Designing a minibinder against BceR

An arginine in a loop of BceR, a sensory transduction protein from Bacillus subtilis, marks this binding site, offering both a charged tip for hydrogen bonds and a long stem to pack against. Nearby helices mix hydrophobic and polar side chains.

The target sequence is: MFKLLLIEDDESLFHEIKDRLTGWSYDVYGIQDFSQVLQEFAAVNPDCVIIDVQLPKFDGFHWCRLIRSRSNVPILFLSSRDHPADMVMSMQLGADDFIQKPFHFDVLIAKIQAMFRRVHHYNTEPSTIKTWCGAAVDAEQNLVSNDKGSVELTKNEMFILKQLIEQKNKIVSREELIRSLWNDERFVSDNTLTVNVNRLRKKLDALQLGAYIETKVGQGYIAKEEDKFYD

The starting binder, a helical protein of 76 residues, is: MKYIDVSDEEALKILKNYRKASEEYNEKYKKLKDEESKKKLDKAYDEPGKAAYYLLKSFGENDSEKLDKLIDELYQ

The two are predicted to dock like this:
């Protein structure tokens, strides 16, 4: 049973969301002390975090940044403010997706299911670890490693990398990536993909691979790989 | 989105103003009872939010490393 941490101080909304998600067989945890969110996060060890922007003591932006600094767990942001800056800021601070209140529960569940969709690949034969530019790309562990070290990716970052590597040396459009990752272009901000690709590229820089993910302005992205000659 | 040509100091000020407005909004909105006060608080948030939005979009598209550094400094 997947564990969800719902960081929401509105008791009525919390229980409504918890009841509905429990009906989908999710195990939903809340926060007892909003000054201790990071400690409670560690104790729950959730598979996904849902954070409201409006929280007592410190806002959801604060906690999102701190959780992301310690974990690559999927983070979905909830916002009651209808200003697009909150969406962009949440993504810059490490959120994987954003939903604006009021929302239909069907949209919330669809976004949660999209975040977990790749986990169900465990039911296939053990996936081959892909090799790209001399690096091992392990989608089950969300890990990329080479002789320079290893980096852990978020589920979104790993999914993007896999899509690009499967079509290496070919441009993959923004629309294709958005549709594959979020299942519906209408519910994804135009900045969400950009932030995830930039974070992916920055993490890959630690392995000296960031330059192999190129932006093709107005078109999409490409994962490059050069042929190598020995001798 | 076109590049916004501002200094690092001005960019940080824009983000700091946005963060301050966001925190004030979160602290005050649930405590306000009258619509005029709520409307005034919404207005106070709107201008810092708009400035931050354009900055975040511009730097995110054109200079993501500078944006990351600014956000790190914002949360020092």
């Amino acid at each position: 049973m997947f564990k969800l941490l719902l960081i929401e101080d509105d008791e009525s909304l919390f229980h409504e969301i918890k009841d509905r998600l429990t009906g989908w067989s999710y195990d939903v945890y809340g926060i007892q002390d909003f000054s201790q969110v990071l400690q409670e996060f560690a104790a729950v060890n959730p598979d996904c975090v849902i954070i409201d922007v409006q929280l007592p003591k410190f806002d959801g932006f604060h906690w999102c940044r701190l959780i992301r600094s310690r974990s690559n767990v999927p983070i979905l942001f909830l916002s009651s403010r209808d200003h697009p800056a909150d969406m962009v800021m949440s993504m810059q601070l490490g959120a994987d997706d954003f939903i604006q209140k009021p929302f239909h529960f069907d949209v919330l569940i669809a976004k949660i299911q999209a975040m977990f969709r790749r986990v169900h690949h465990y039911n296939t034969e053990p996936s081959t670890i892909k090799t790209w530019c001399g690096a091992a790309v392990d989608a089950e562990q969300n890990l990329v490693s080479n002789d320079k070290g290893s980096v852990e990716l978020t589920k979104n970052e790993m999914f993007i990398l896999k899509q690009l590597i499967e079509q290496k040396n070919k441009i993959v459009s923004r629309e294709e990536l958005i549709r594959s990752l979020w299942n519906d272009e209408r519910f994804v901000s135009d900045n969400t993909l950009t932030v995830n690709v930039n974070r992916l590229r920055k993490k890959l820089d630690a392995l000296q691979l960031g330059a192999y993910i190129e932006t093709k302005v107005g078109q999409g992205y490409i994962a490059k790989e050069e042929d190598k000659f020995y001798d | 989105m076109k590049y916004i040509d501002v200094s690092d100091e001005e960019a940080l000020k824009i983000l700091k103003n946005y963060r301050k407005a966001s925190e004030e909004y979160n602290e005050k909105y649930k405590k306000l009872k009258d619509e005029e006060s709520k409307k005034k608080l919404d207005k106070a948030y709107d201008e810092p939010g708009k400035a931050a939005y354009y900055l975040l979009k511009s730097f995110g598209e054109n200079d993501s490393e500078k944006l990351d550094k600014l956000i790190d400094e914002l949360y020092q």

All structures and binding effects described here are computational estimates, and only experiments could confirm them. Each candidate is made from the best design so far and compared with it.

1. What happens when binder Tyr18 goes to Ala and Lys30 to His, both in helix 1? Prediction: the candidate greatly underperforms in silico. Originally, Tyr18 rests against target Ala85 and Met89 and hydrogen bonds to target Asp86, while Lys30 forms a salt bridge with target Asp9. After the replacements, the binder cannot be placed reliably. Either change could be responsible, and neither is kept.

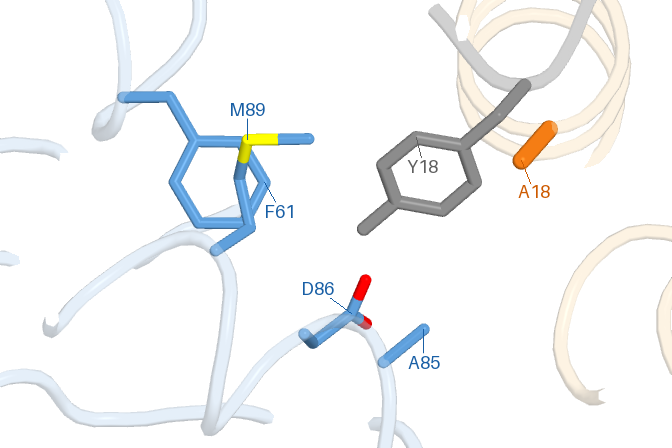
Binder Tyr18 to Ala, with the old side chain in gray, the new one in orange, and target Phe61, Ala85, Asp86 and Met89 in blue. Dashes in these pictures mark polar contacts in a single prediction; the description keeps to bonds found in a majority of the models.

2. How does binder Ser64 to Ile fare in helix 3? Prediction: it underperforms. Serine touches target Asn198, whereas the bulkier isoleucine lies against target Arg199 and Lys202. Backbone hydrogen bonds from binder Ser22 to target Arg81 and from binder Gly60 to target Asn198 disappear, which may outweigh the new packing in this particular design.

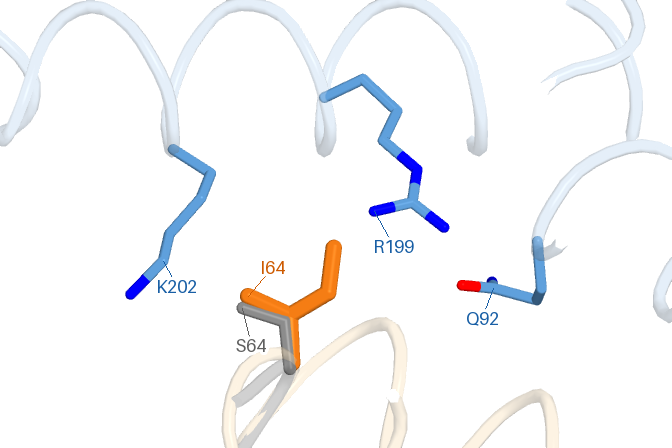
Binder Ser64 to Ile near target Gln92, Arg199 and Lys202, with the old binder laid onto the new pose.

3. What follows from binder Val6 to Ile, in a loop? Prediction: performance is essentially unchanged. Neither side chain makes lasting contact with BceR, so the extra carbon probably has nothing to act on. Valine stays.

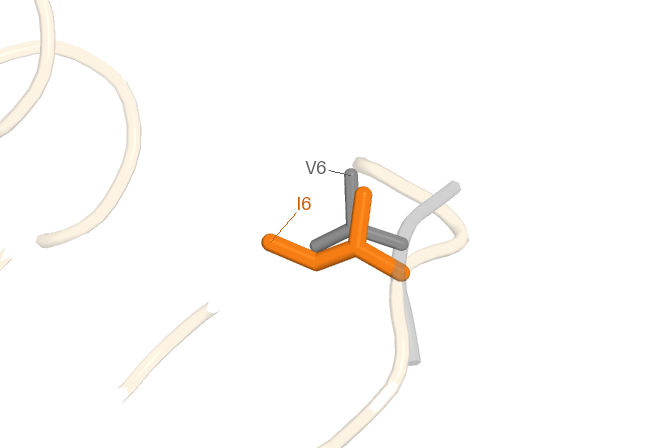
Binder Val6 to Ile, with no target residue close enough to draw.

4. What does binder Tyr45 to Gln do in helix 2? Prediction: this candidate underperforms the starting design. Tyrosine packs against target Arg81 and His83 and hydrogen bonds to target Asp86. Glutamine still touches His83 and hydrogen bonds to Arg81, but gives up the Arg81 packing and the Asp86 bond. The ring's breadth and reach seem to matter, and tyrosine remains.

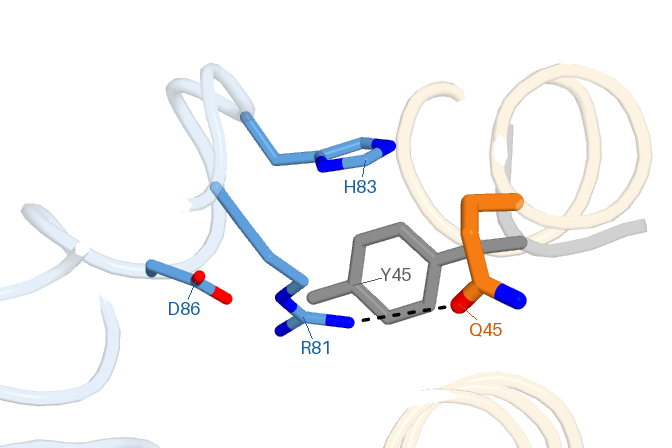
Binder Tyr45 to Gln beside target Arg81, His83 and Asp86.

5. And binder Gly49 to Ala, one turn along the same helix? Prediction: the replacement outperforms in silico. Glycine only grazes target His83 and Ala85, while alanine's methyl group settles against His83. Alanine also favors a helix more than glycine does, so both packing and helix stability may contribute. This becomes the best design so far.

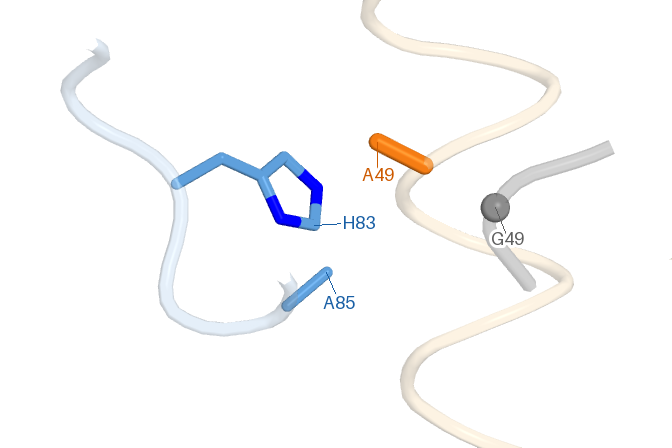
Binder Gly49 to Ala next to target His83 and Ala85.

6. What comes of pairing binder Ser22 to Asn with Tyr25 to Arg in helix 1? Prediction: the pair roughly ties the best design so far. Asn22 retains a hydrogen bond to target Arg81 but lacks serine's backbone bond. Arg25 leans on Arg81 as tyrosine did, now bringing positive charges together. The binder shifts, and its Glu61 gains a salt bridge with target Arg201, perhaps offsetting the costs. Neither replacement is adopted.

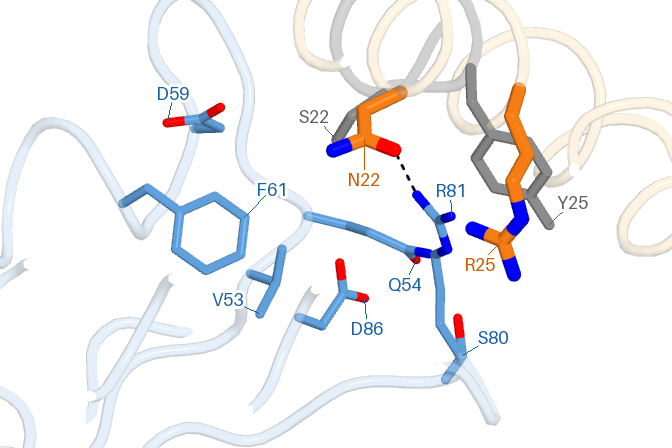
Binder Ser22 to Asn and Tyr25 to Arg, with target residues including Gln54, Asp59, Ser80 and Arg81.

7. How does the design respond to binder Leu32 to Ala, in a loop? Prediction: it holds level. Neither residue steadily engages the target, and contact changes elsewhere bring no net benefit. Leucine is retained.

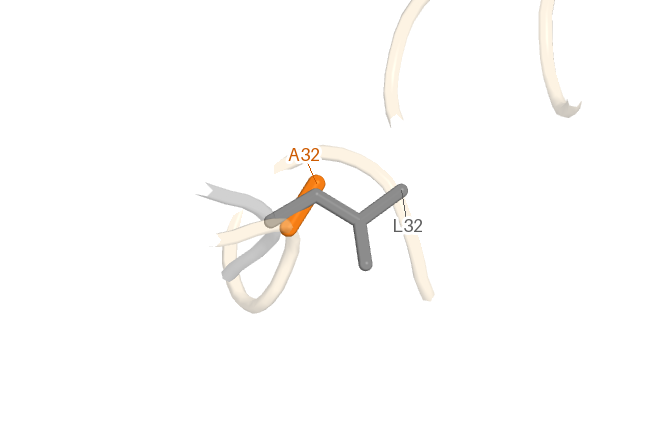
Binder Leu32 to Ala, with the old binder laid onto the new pose and no target residue near enough to draw.

8. What is the effect of binder Tyr29 to Glu in helix 1? Prediction: the candidate outperforms the best design so far. Tyrosine has no stable partner on BceR, but glutamate hydrogen bonds to target Ser80, plausibly because a carboxylate is a good acceptor. Farther away, binder Asp68 and Ile71 gain contacts with target Gln92. Glu29 is carried forward with Ala49.

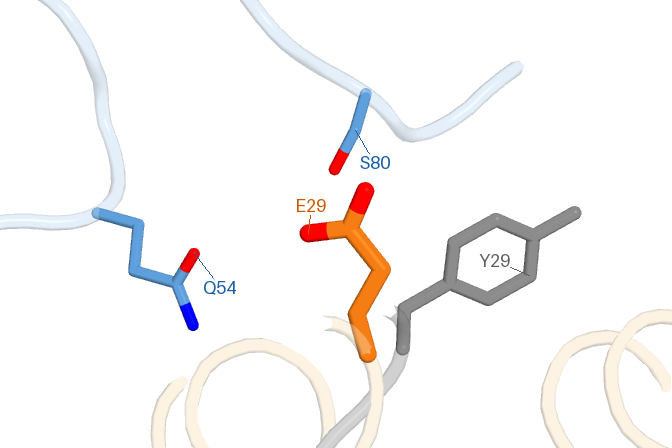
Binder Tyr29 to Glu near target Gln54 and Ser80, with the old binder laid onto the new pose.

9. What about binder Glu65 to Asp in helix 3? Prediction: there is no appreciable change. Neither acid holds a target contact in this model. A salt bridge appears between binder Asp68 and target Arg199 without improving the outcome, and the replacement is dropped.

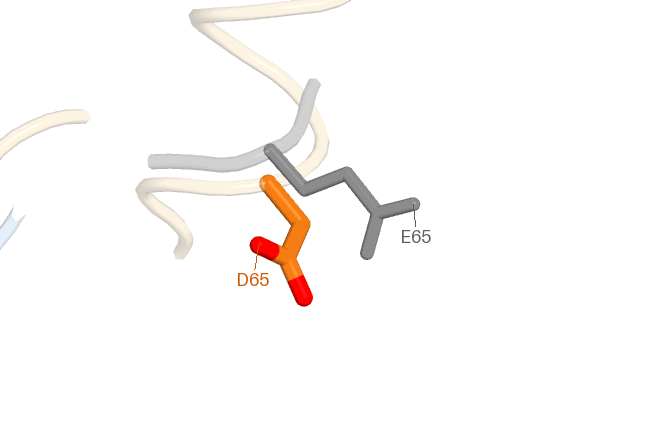
Binder Glu65 to Asp, with no target residue within drawing distance.

10. What if binder Leu32 to Ala and Glu65 to Asp come together? Prediction: the combination matches the best design so far. Position 32 still has no partner, though Asp65 now forms a salt bridge with target Lys202. The bridge from binder Lys30 to target Asp9 is lost, possibly an even trade. Neither replacement is kept.

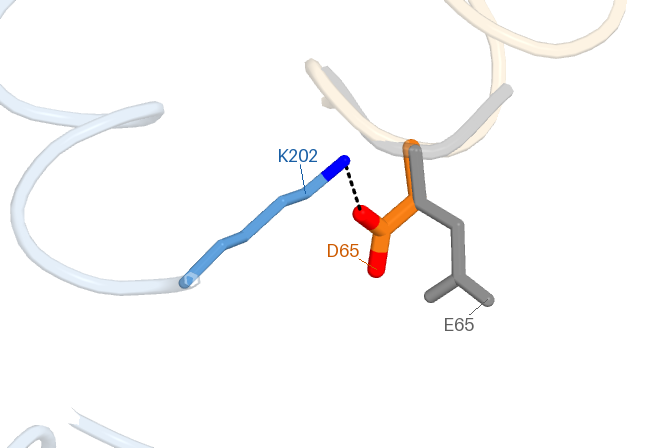
Binder Glu65 to Asp beside target Lys202.

11. How does binder Ser64 to Ile fare with Ala49 and Glu29 in place? Prediction: this time it comes out about even. Isoleucine preserves serine's contact with target Asn198 and adds target Arg199, while binder Asp68 and Ile71 lose contacts with target Gln92. The contrast with candidate 2 suggests that the effect depends on the surrounding design. Serine stays.

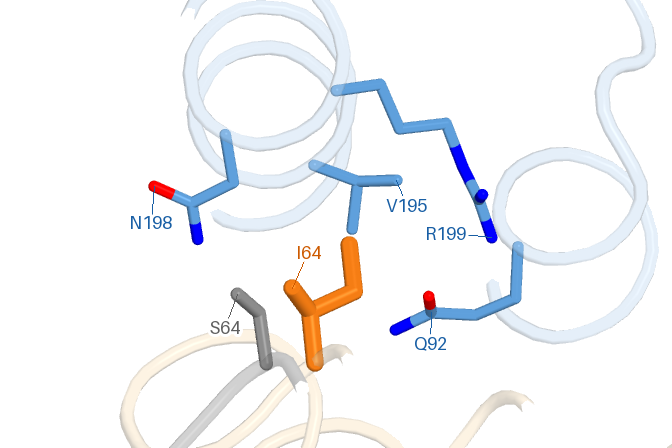
Binder Ser64 to Ile among target Gln92, Val195, Asn198 and Arg199.

12. What does binder Tyr18 to Arg do in helix 1? Prediction: it underperforms by a wide margin in silico. Arginine forms a salt bridge with target Asp86, tyrosine's hydrogen bond partner, but abandons the packing on target Ala85 and Met89 and puts positive charge near target Arg81. A salt bridge apparently cannot substitute for the ring here, a reading that also fits the alanine in candidate 1. Tyrosine is retained.

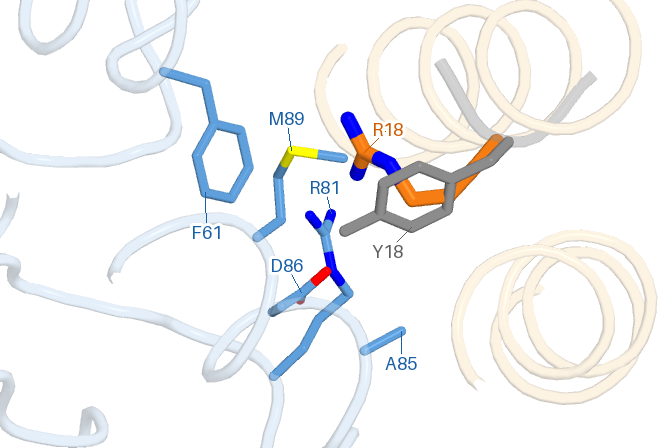
Binder Tyr18 to Arg with target Phe61, Arg81, Ala85, Asp86 and Met89.

13. Where does binder Leu67 to Asn, in helix 3, leave the design? Prediction: about where it was. Both side chains lie against target Gln92, and asparagine adds a hydrogen bond to it. Binder Asp68 loses its own bond to that glutamine and binder Ile71 its packing, so the gain may simply be cancelled. Leucine remains.

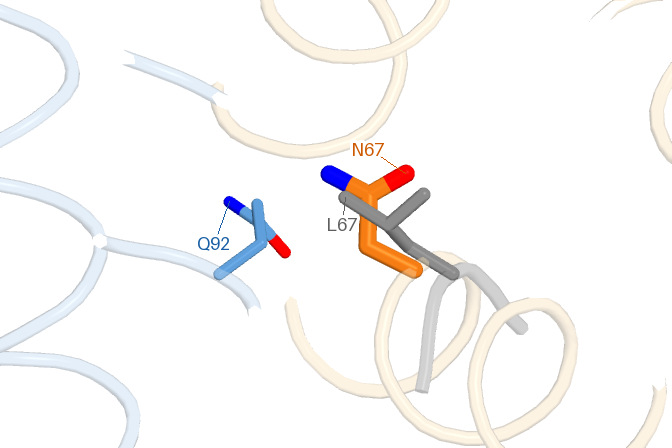
Binder Leu67 to Asn beside target Gln92.

14. What results from binder Glu23 to Leu in helix 1 together with Ser64 to Ile? Prediction: the candidate performs on a par with the best design so far. Glu23 has no consistent target contact, whereas leucine reaches target Asp59. Ile64 touches target Asn198, as serine did. Losses elsewhere, including binder Tyr75's contact with target Leu93, may balance the gains. The pair is set aside.

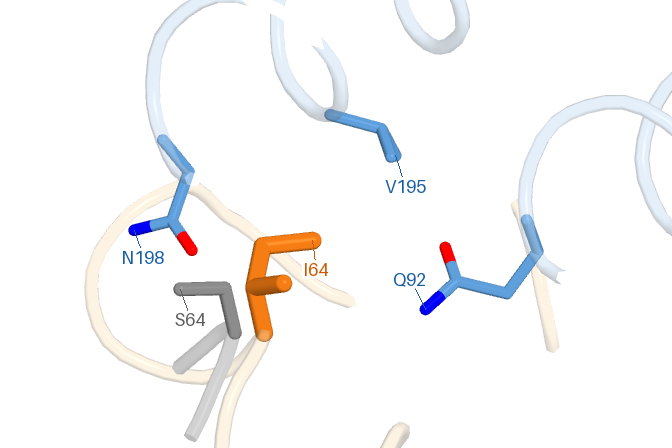
Binder Ser64 to Ile near target Gln92, Val195 and Asn198.

15. How does binder Glu23 to Leu fare alongside Leu74 to Ala in helix 3? Prediction: this pair slightly outperforms in silico. Unlike glutamate, Leu23 lies against target Phe58 and Asp59, and the phenyl ring is a natural partner for a hydrophobic side chain. Leu74 only brushes target Met89, and alanine has no lasting contact. Binder Ser22 also gains a hydrogen bond to target Asp59. The new packing may help, but neither replacement is tested alone, so the credit belongs to the pair. Both are kept.

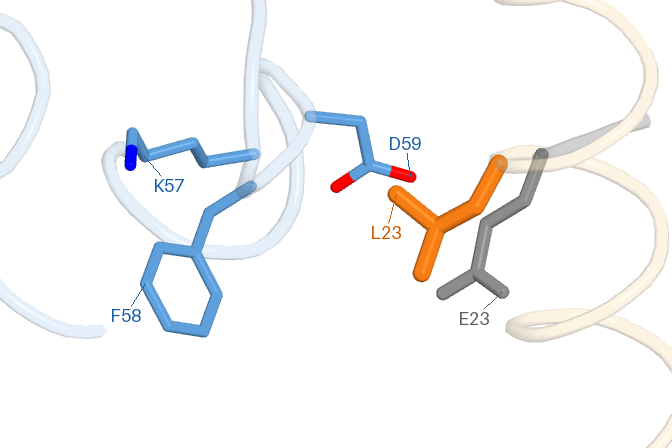
Binder Glu23 to Leu beside target Lys57, Phe58 and Asp59.

The best design overall is candidate 15, which carries Glu23 to Leu, Tyr29 to Glu, Gly49 to Ala and Leu74 to Ala. It far outperforms the starting design in silico, and its interface is predicted with confidence.

Its sequence is: MKYIDVSDEEALKILKNYRKASLEYNEKEKKLKDEESKKKLDKAYDEPAKAAYYLLKSFGENDSEKLDKLIDEAYQ

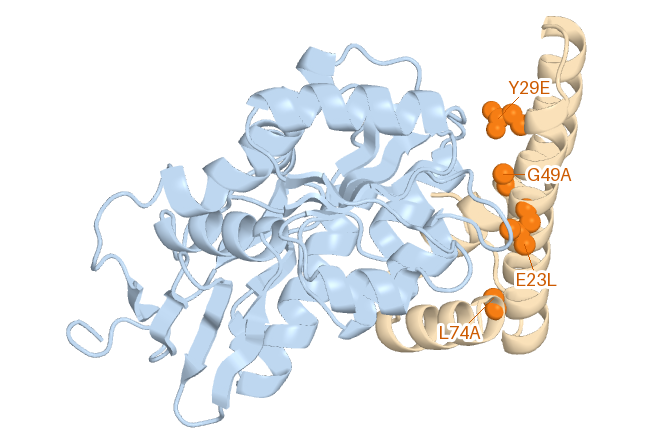
The whole final complex, with the target in pale blue, the binder in pale orange and the side chains that differ from the start as orange spheres.

The predictions favor a binder built around the target stretch from Ser80 to Met89. Binder positions 18 and 45 do best with tyrosine, whose ring supplies packing while it hydrogen bonds to target Asp86. Around them, the models prefer alanine over glycine at binder position 49, against target His83, and glutamate at position 29, within reach of target Ser80. Leucine at binder position 23, facing target Phe58, is mildly favored in combination with alanine at 74.

Elsewhere in the modelled interface, binder Tyr53 and Leu56 cover target Val88, and binder Tyr75 rests against target Phe61, His62 and Arg65. The binder's acidic Glu61, Asp68 and Asp72 pair with target Arg201, Arg199 and Arg65, respectively, although no candidate tests any of these binder positions directly.

The replacements tried at binder positions 6, 32, 64, 65 and 67 offer no predicted gain. Above all, the predictions argue against giving up the aromatic ring at binder position 18 or 45, even in exchange for a new salt bridge or hydrogen bond.